Designing a minibinder against ribosomal protein L30P

The target is L30P, a protein of the large ribosomal subunit, here from the archaeal group Nitrososphaerota. The sequence used may be a single domain of it.

Target sequence: MMSAFIVVNLRGTINQNSSVKTTLAHLHLESRFRATIIPDTPISKGMLQTVKNHVAWTNADSSIIESLITTRGEKSNSIKYDANLAKEDGYTNITDLAKALSEAKINLSSISNLKPSFRLSPPKGGFRKSTRRMYAQGGTLGYNPDLPKLISNMI

The starting binder is a helical minibinder of 70 residues: SEEERRRLTREVFALIDERAGESFNSLLNAAKRYVQERTEDEEIRDEVMRAATKHIVAVLEKKAAEEAAQ

Predicted starting complex, target first:
């Protein structure tokens, strides 16, 4: 059974390194406070390593994915994603879609009515830890098991 | 030039296809070096590298799917 990552851009655009720039573009993470969901695969880990100084990521369970889709999911800039659009995409509801994403049964980018990234707000109360340092060094970047709590303050 | 961009893209795709057994990072580094050695035009570098990144993922995903189908 495969799992998924949730990934958030915490540092915005850094365009000095072409590899970082094109990888962030491929992930739809070109702006600060954009989030996406990708499968936990060697390909994804390679992409995350390339962009590790710009993003935070963690294993994504269905509950945080459901919250993310429910609050920030969009078909387009003026159309919020909802249960009716989930049904058009082949899922009984957003809960079932979130479960499929958490198990990496479908890629976010293949869901016709859902934009492949989420616009988040800056976290309520700001950041308690540096957005320029890795989680292992007391910051926020890289693999960050506290990311779900941070995201809950950004939706 | 548009012709130069198209030519470099084809050449980079061929390089990626020949080396499809390598990792994402190895292929991306090879593509980057190839492009940087053949043009100094930043717009062309960006366009070719965006196409290259997409192609690397596609090739590696195809290979992974073929292996899973065993």
């Amino acid at each position: 059974m495969m799992s998924a990552f949730i990934v958030v851009n915490l540092r915005g655009t850094i365009n000095q390194n072409s590899s970082v720039k094109t990888t962030l573009a491929h992930l739809h993470l070109e702006s600060r406070f954009r989030a996406t969901i990708i499968p936990d695969t060697p390909i994804s880990k390679g992409m995350l390593q390339t962009v590790k100084n710009h993003v935070a990521w963690t294993n994504a369970d269905s509950s945080i994915i459901e919250s993310l889709i429910t609050t920030r999911g969009e078909k387009s800039n003026s159309i919020k994603y909802d249960a009716n659009l989930a049904k058009e995409d082949g899922y009984t509801n957003i809960t079932d879609l979130a479960k499929a994403l958490s198990e990496a049964k479908i890629n976010l980018s293949s869901i016709s009515n859902l934009k492949p990234s989420f616009r988040l707000s800056p976290p309520k109360g700001g950041f308690r830890k540096s957005t320029r340092r890795m989680y292992a060094q007391g910051g926020t970047l890289g693999y960050n098991p506290d990311l779900p709590k941070l995201i809950s303050n950004m939706i | 030039s548009e012709e130069e961009r198209r030519r470099l893209t084809r050449e980079v795709f061929a390089l990626i296809d020949e080396r499809a057994g390598e990792s994402f990072n190895s292929l991306l580094n090879a593509a980057k070096r190839y492009v940087q050695e053949r043009t100094e035009d930043e717009e062309i570098r960006d366009e070719v590298m965006r196409a290259a990144t997409k192609h690397i993922v596609a090739v590696l995903e195809k290979k992974a799917a073929e292996e899973a189908a065993q």

The site is a mostly helical stretch of the target, running from N17 to E30 and from I43 to T50. It mixes polar and charged side chains with the nonpolar I43 and M47, and the binder meets it with its second and third helices. All structures and binding changes described here come from computation, and none has been checked by measurement. Each round edits the binder and compares the result with the working design, the best one so far.

Round 1 makes F24L and D46A. In the binder's second helix, F24 lies against target G46 and M47, while D46 in the third forms a salt bridge with target K21. Computed binding goes down sharply, and the variant cannot be placed reliably on the target. Losing either the broad ring or the charge pair could be responsible.

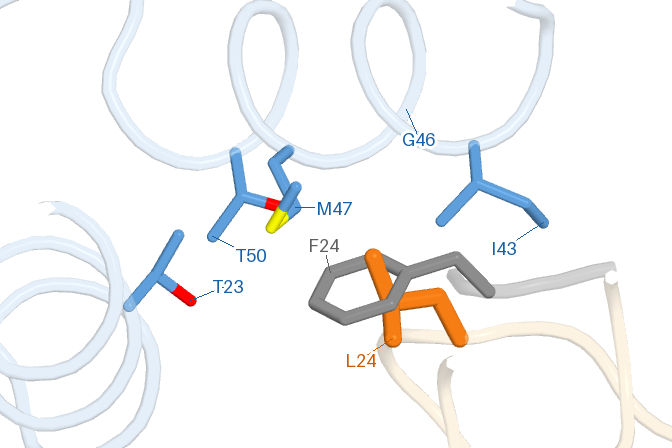
F24L near target T23, I43, G46, M47 and T50, with the old side chain gray, the new one orange and the target blue. Only one of the repeated predictions is pictured each time, with dashes for its possible hydrogen bonds; the description keeps to bonds found in a majority of the models.

Round 2 tries T53V in the third helix, where the threonine hydrogen-bonds to target T22 and rests against T22 and H26. Predicted affinity holds steady. Valine has nearly the same shape and keeps the packing without the hydrogen bond, which suggests that fit matters more here than the hydroxyl.

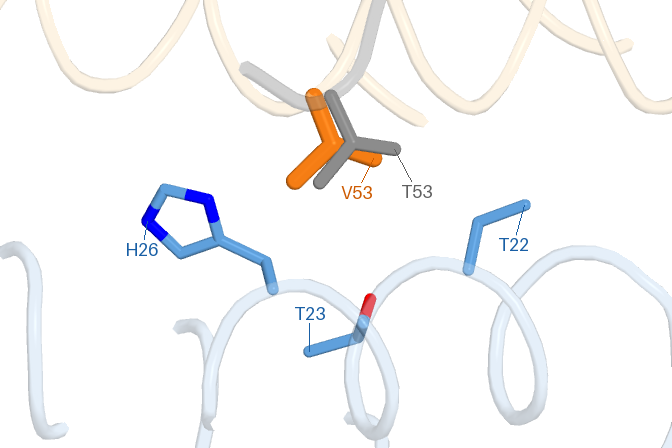
T53V beside target T22, T23 and H26.

Round 3 makes L28V, shortening a second-helix side chain that touches target S19. The edit is expected to make little difference. Valine still reaches S19, and binder F24 gains contact with target T23 while binder N25 loses its hold on target G46. These shifts may offset each other.

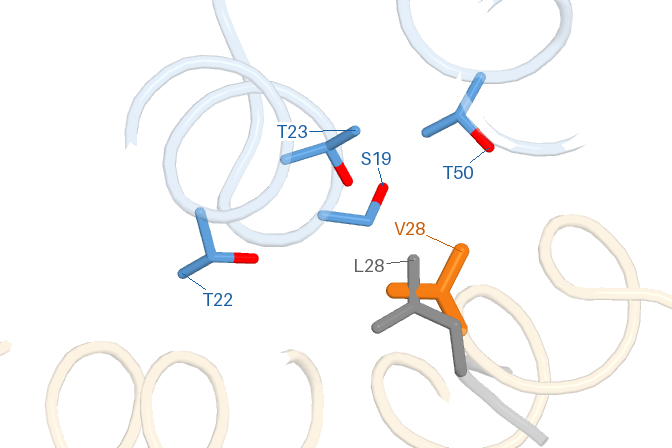
L28V with target S19, T22, T23 and T50.

Round 4 combines F24I, D46N and K54F. F24 covers target G46 and M47, D46 pairs with target K21, and K54 only grazes target H26. The combination is expected to hurt badly, and no dependable bound structure emerges. The ring and the negative charge are again removed together, and the new bulk at 54 may add to the trouble.

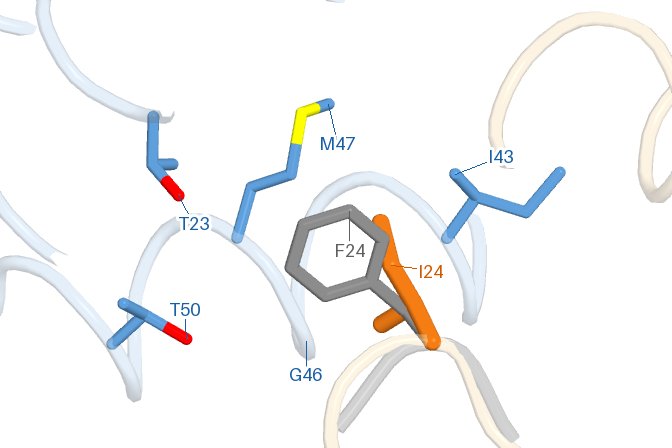
F24I overlaid on the earlier design's pose, with target T23, I43, G46, M47 and T50.

Round 5 tests T53D, replacing the threonine that sits against target T22 and H26 and hydrogen-bonds to T22. Predicted affinity falls steeply, leaving the binder's placement uncertain. Since valine is tolerated here, the lost hydroxyl is an unlikely cause. More probably, aspartate must give up water around its charge without finding a partner to repay that cost.

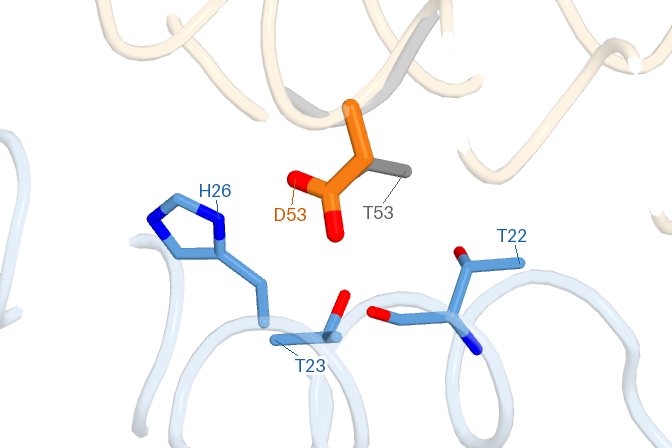
T53D overlaid on the earlier design's pose, with target T22, T23 and H26.

Round 6 pairs F24M with D46Q, changing the ring over target G46 and M47 and the partner of target K21. These edits are expected to reduce affinity greatly, and the modelled complex is unreliable. Flexible methionine may be a poor substitute for a flat ring, and glutamine has no charge. Because the positions change together, their effects cannot be separated.

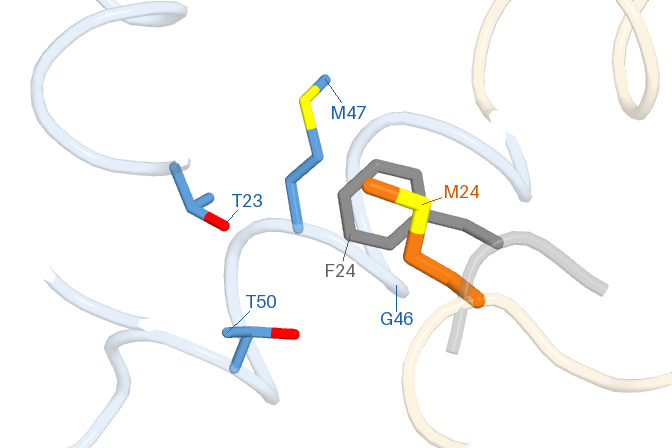
F24M near target T23, G46, M47 and T50.

Round 7 makes N25A and K32E in the second helix. N25 touches target G46 and hydrogen-bonds to its backbone and to target T50, while K32 skims target N17, S18 and S19. Computed binding stays about level. A25 only brushes T50, but E32 touches S18 and hydrogen-bonds to S19, and binder F24 trades target G46 for T23. Either the asparagine's bonds are worth little or the new contacts make up for them.

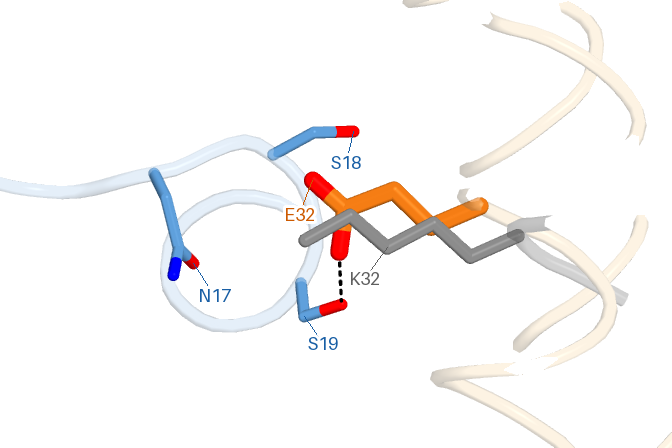
K32E beside target N17, S18 and S19.

Round 8 makes N25V alone, replacing the asparagine that hydrogen-bonds to target G46 and T50. The edit is expected to enhance affinity, and it enters the working design. Valine lies against G46 without either bond, and binder F24 now also reaches target T23. Glycine has no side chain, so a compact nonpolar group can plausibly sit close to it, at less cost than burying an amide.

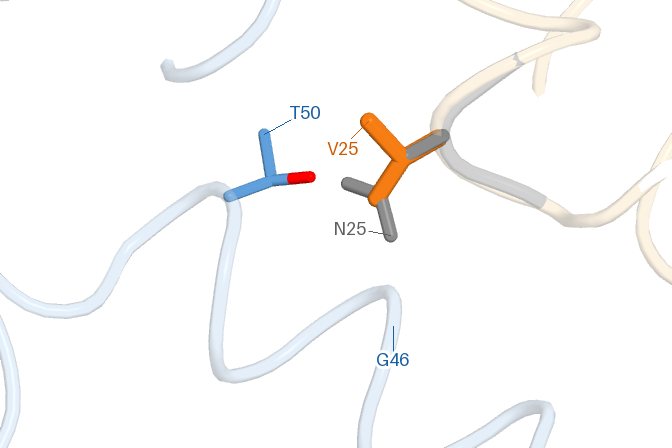
N25V next to target G46 and T50.

Round 9 brings L28R, V57M and E61F. L28 touches target S19, and in the third helix V57 touches target H26 and E61 touches target I43. Computed binding drops a long way, with no trustworthy bound arrangement. Every replacement is larger than the original, so crowding is a reasonable guess, though no single edit can be blamed.

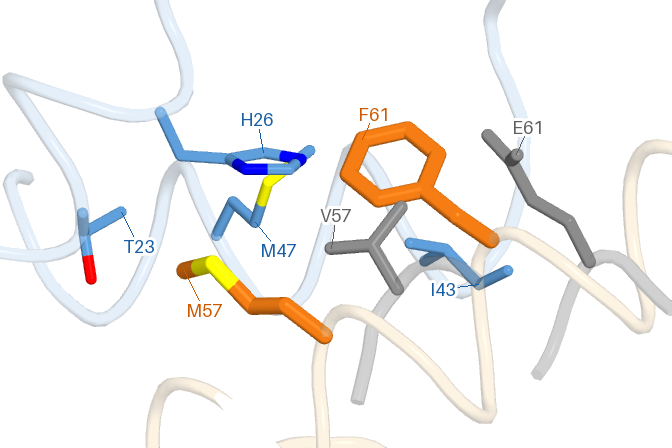
V57M and E61F with target T23, H26, I43 and M47.

Round 10 combines N29K, E47R and T53V. Neither N29 nor E47 has a lasting target contact, while T53 lies against target T22 and H26 and hydrogen-bonds to T22. The set is expected to help, and all three edits are carried forward. V53 keeps the packing, binder M49 gains target T22, and binder V57 adds target I43, while K29 and R47 make no steady contact. Closer packing may explain the gain, but T53V alone was neutral earlier, so the credit stays with the set.

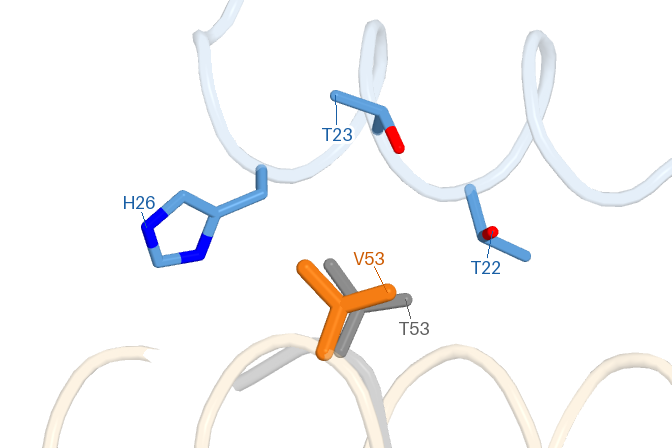
T53V with target T22, T23 and H26.

Round 11 makes F24W, R50F and V57F. F24 spans target T23, G46 and M47, and V57 meets target H26 and I43. R50, in the third helix, forms a salt bridge with target E30 while lying near the like charge of target K21. Predicted affinity is much lower, and the binder finds no convincing position. The larger rings may not fit, and phenylalanine cannot pair with E30.

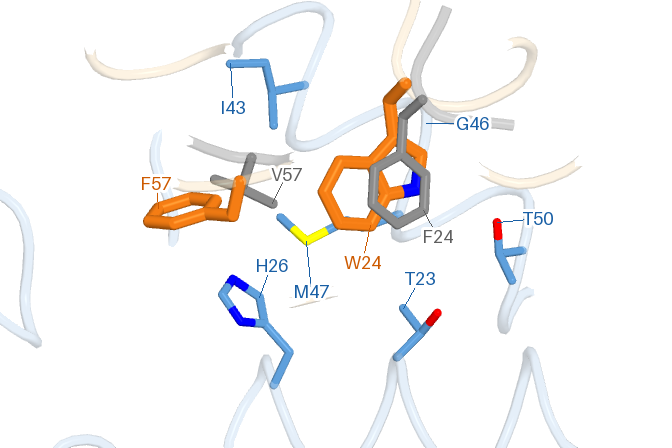
F24W and V57F among target T23, H26, I43, G46, M47 and T50.

Round 12 tries M49I in the third helix, where the methionine rests on target T22. This edit is expected to hurt severely. Isoleucine still touches T22, but binder V53 loses that contact, and binder R50 loses its bridge to target E30 and moves away from K21. Branching close to the backbone may shift how the helix sits.

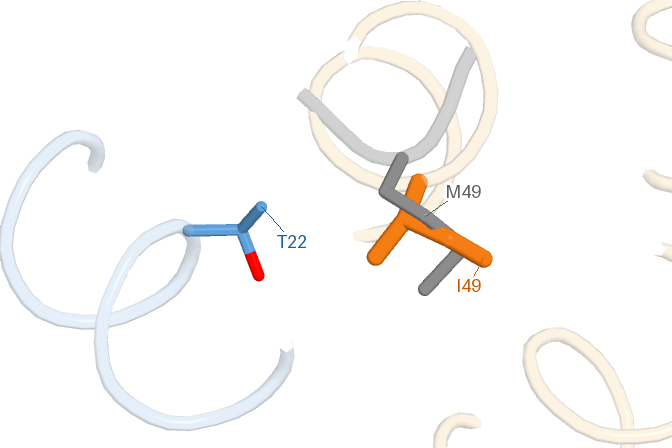
M49I beside target T22.

Round 13 makes L27I in the second helix and R45I in the third, where neither original residue holds a target contact. Computed binding hardly moves. I45 grazes target S18 and binder V25 picks up target Q49, additions that seem too marginal to matter.

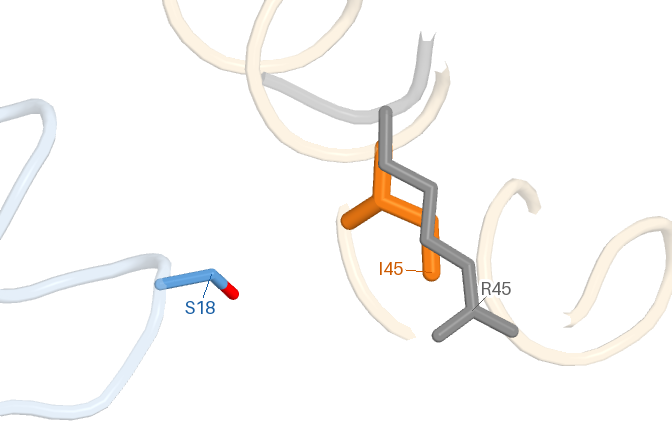
R45I near target S18.

Round 14 pairs V53Q with V57T. Both valines touch target H26, with V53 also on T22 and V57 on I43. A large loss of affinity is predicted, and the bound position becomes unclear. Glutamine may be too long and polar for 53, and threonine brings a hydroxyl toward the nonpolar I43. Either could spoil the fit.

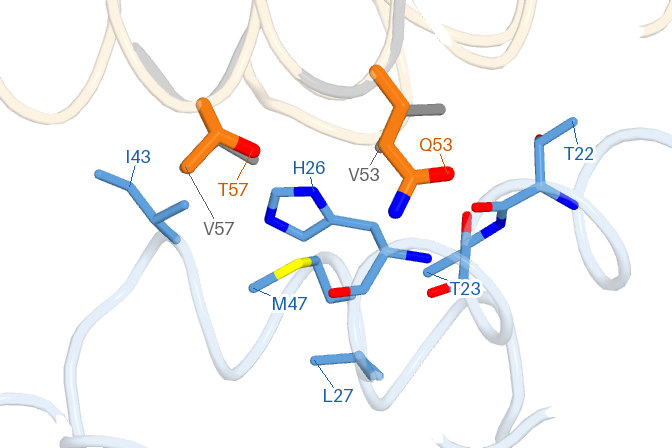
V53Q and V57T overlaid on the earlier design's pose, with target T22, T23, H26, L27, I43 and M47.

Round 15 makes E4L and D17E in the first helix, at positions with no regular target contact. The edits are expected to leave affinity much as it is. Neither new side chain engages the target, consistent with this helix serving as scaffold.

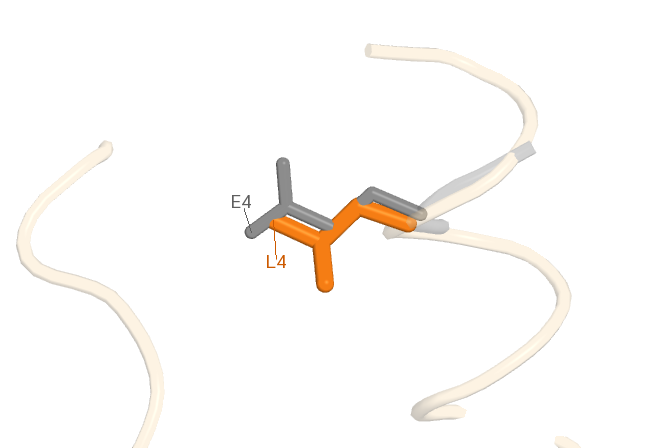
E4L, with no target residue close enough to be drawn.

Round 16 combines R10K, I44L and V53T. R10 in the first helix and I44 in the third have no steady contact, while V53 rests against target T22 and H26. Computed binding is essentially unchanged. T53 regains its hydrogen bond to T22, binder M49 loses contact with T22, and K10 and L44 stay out of the interface. Threonine and valine again look nearly interchangeable.

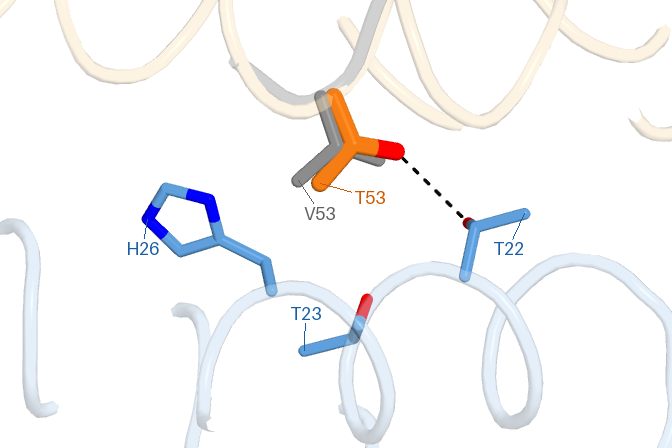
V53T beside target T22, T23 and H26.

Round 17 makes S23D and M49Q. S23 sits in a loop just before the second helix without a stable target contact, and M49 touches target T22. Computed binding goes up, and both edits join the working design. Glutamine keeps the contact with T22, and D23 makes none, so the contacts do not explain the gain. Glutamine, like methionine, is unbranched near the backbone, and aspartate may steady the start of the helix, but neither edit is tested alone.

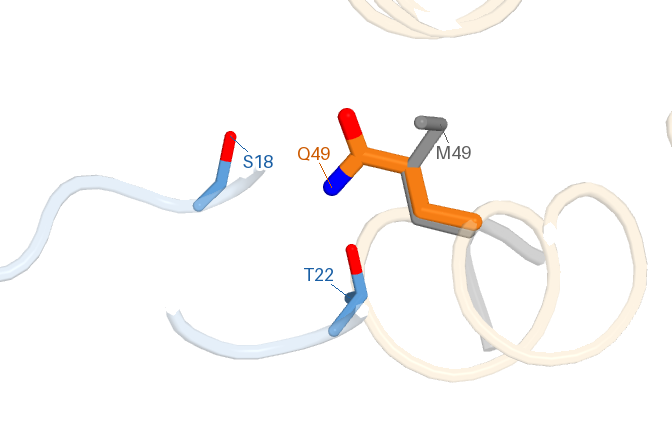
M49Q with target S18 and T22.

Round 18 tests L28Y, replacing the leucine against target S19. The edit is expected to reduce affinity drastically, and no reliable complex is obtained. With leucine and valine both accepted here, the likeliest explanation is that tyrosine's ring is too large for the space.

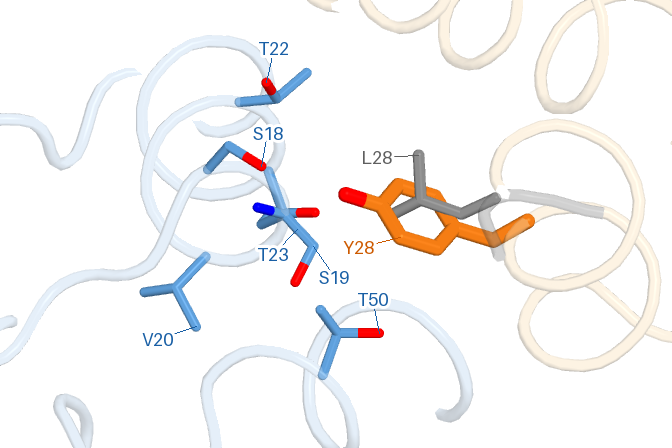
L28Y among target S18, S19, V20, T22, T23 and T50.

Round 19 makes D46T and Q49E. Binder D46 forms the salt bridge with target K21, and binder Q49 lies against target T22. The pair is expected to hurt. T46 only brushes T22, E49 hydrogen-bonds to target S18 in place of packing against T22, and binder R50 no longer lies near K21. The new bond apparently does not repay the lost salt bridge and packing.

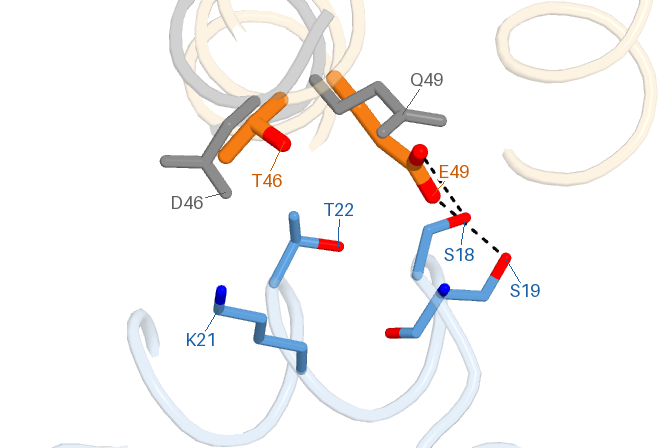
Q49E and D46T near target S18, S19, K21 and T22.

The best design overall comes from round 17 and carries S23D, N25V, N29K, E47R, M49Q and T53V. Its predicted binding is far better than that of the start, and its interface is modelled with confidence.

Final sequence: SEEERRRLTREVFALIDERAGEDFVSLLKAAKRYVQERTEDEEIRDRVQRAAVKHIVAVLEKKAAEEAAQ

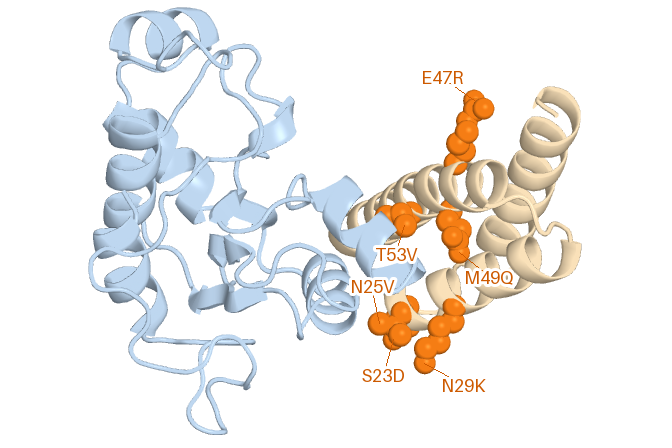
The whole final complex, with the target pale blue, the binder pale orange and side chains that differ from the start as orange spheres.

For this target, the predictions favor a close fit of modestly sized side chains around one aromatic ring. On the binder's second helix, that means F24 over target T23, G46 and M47, a compact nonpolar V25 against target G46 and Q49, and leucine or valine at 28 beside target S19. On the third, it means valine or threonine at 53 against target T22 and H26, V57 between target H26 and I43, and L60 and E61 along I43. Position 49 appears to suit glutamine or methionine, lying against target T22.

The predictions also favor keeping the salt bridges from binder D46 to target K21 and from binder R50 to target E30. The case for these, as for F24 and V57, rests mainly on combined edits, so their individual worth is uncertain. The clearest things to avoid are tyrosine at 28, isoleucine at 49 and aspartate at 53, each expected to do heavy damage alone. Enlarging several contact residues at once also fares poorly in the models, while the hydrogen bonds at 25 and 53 appear dispensable as long as the packing holds.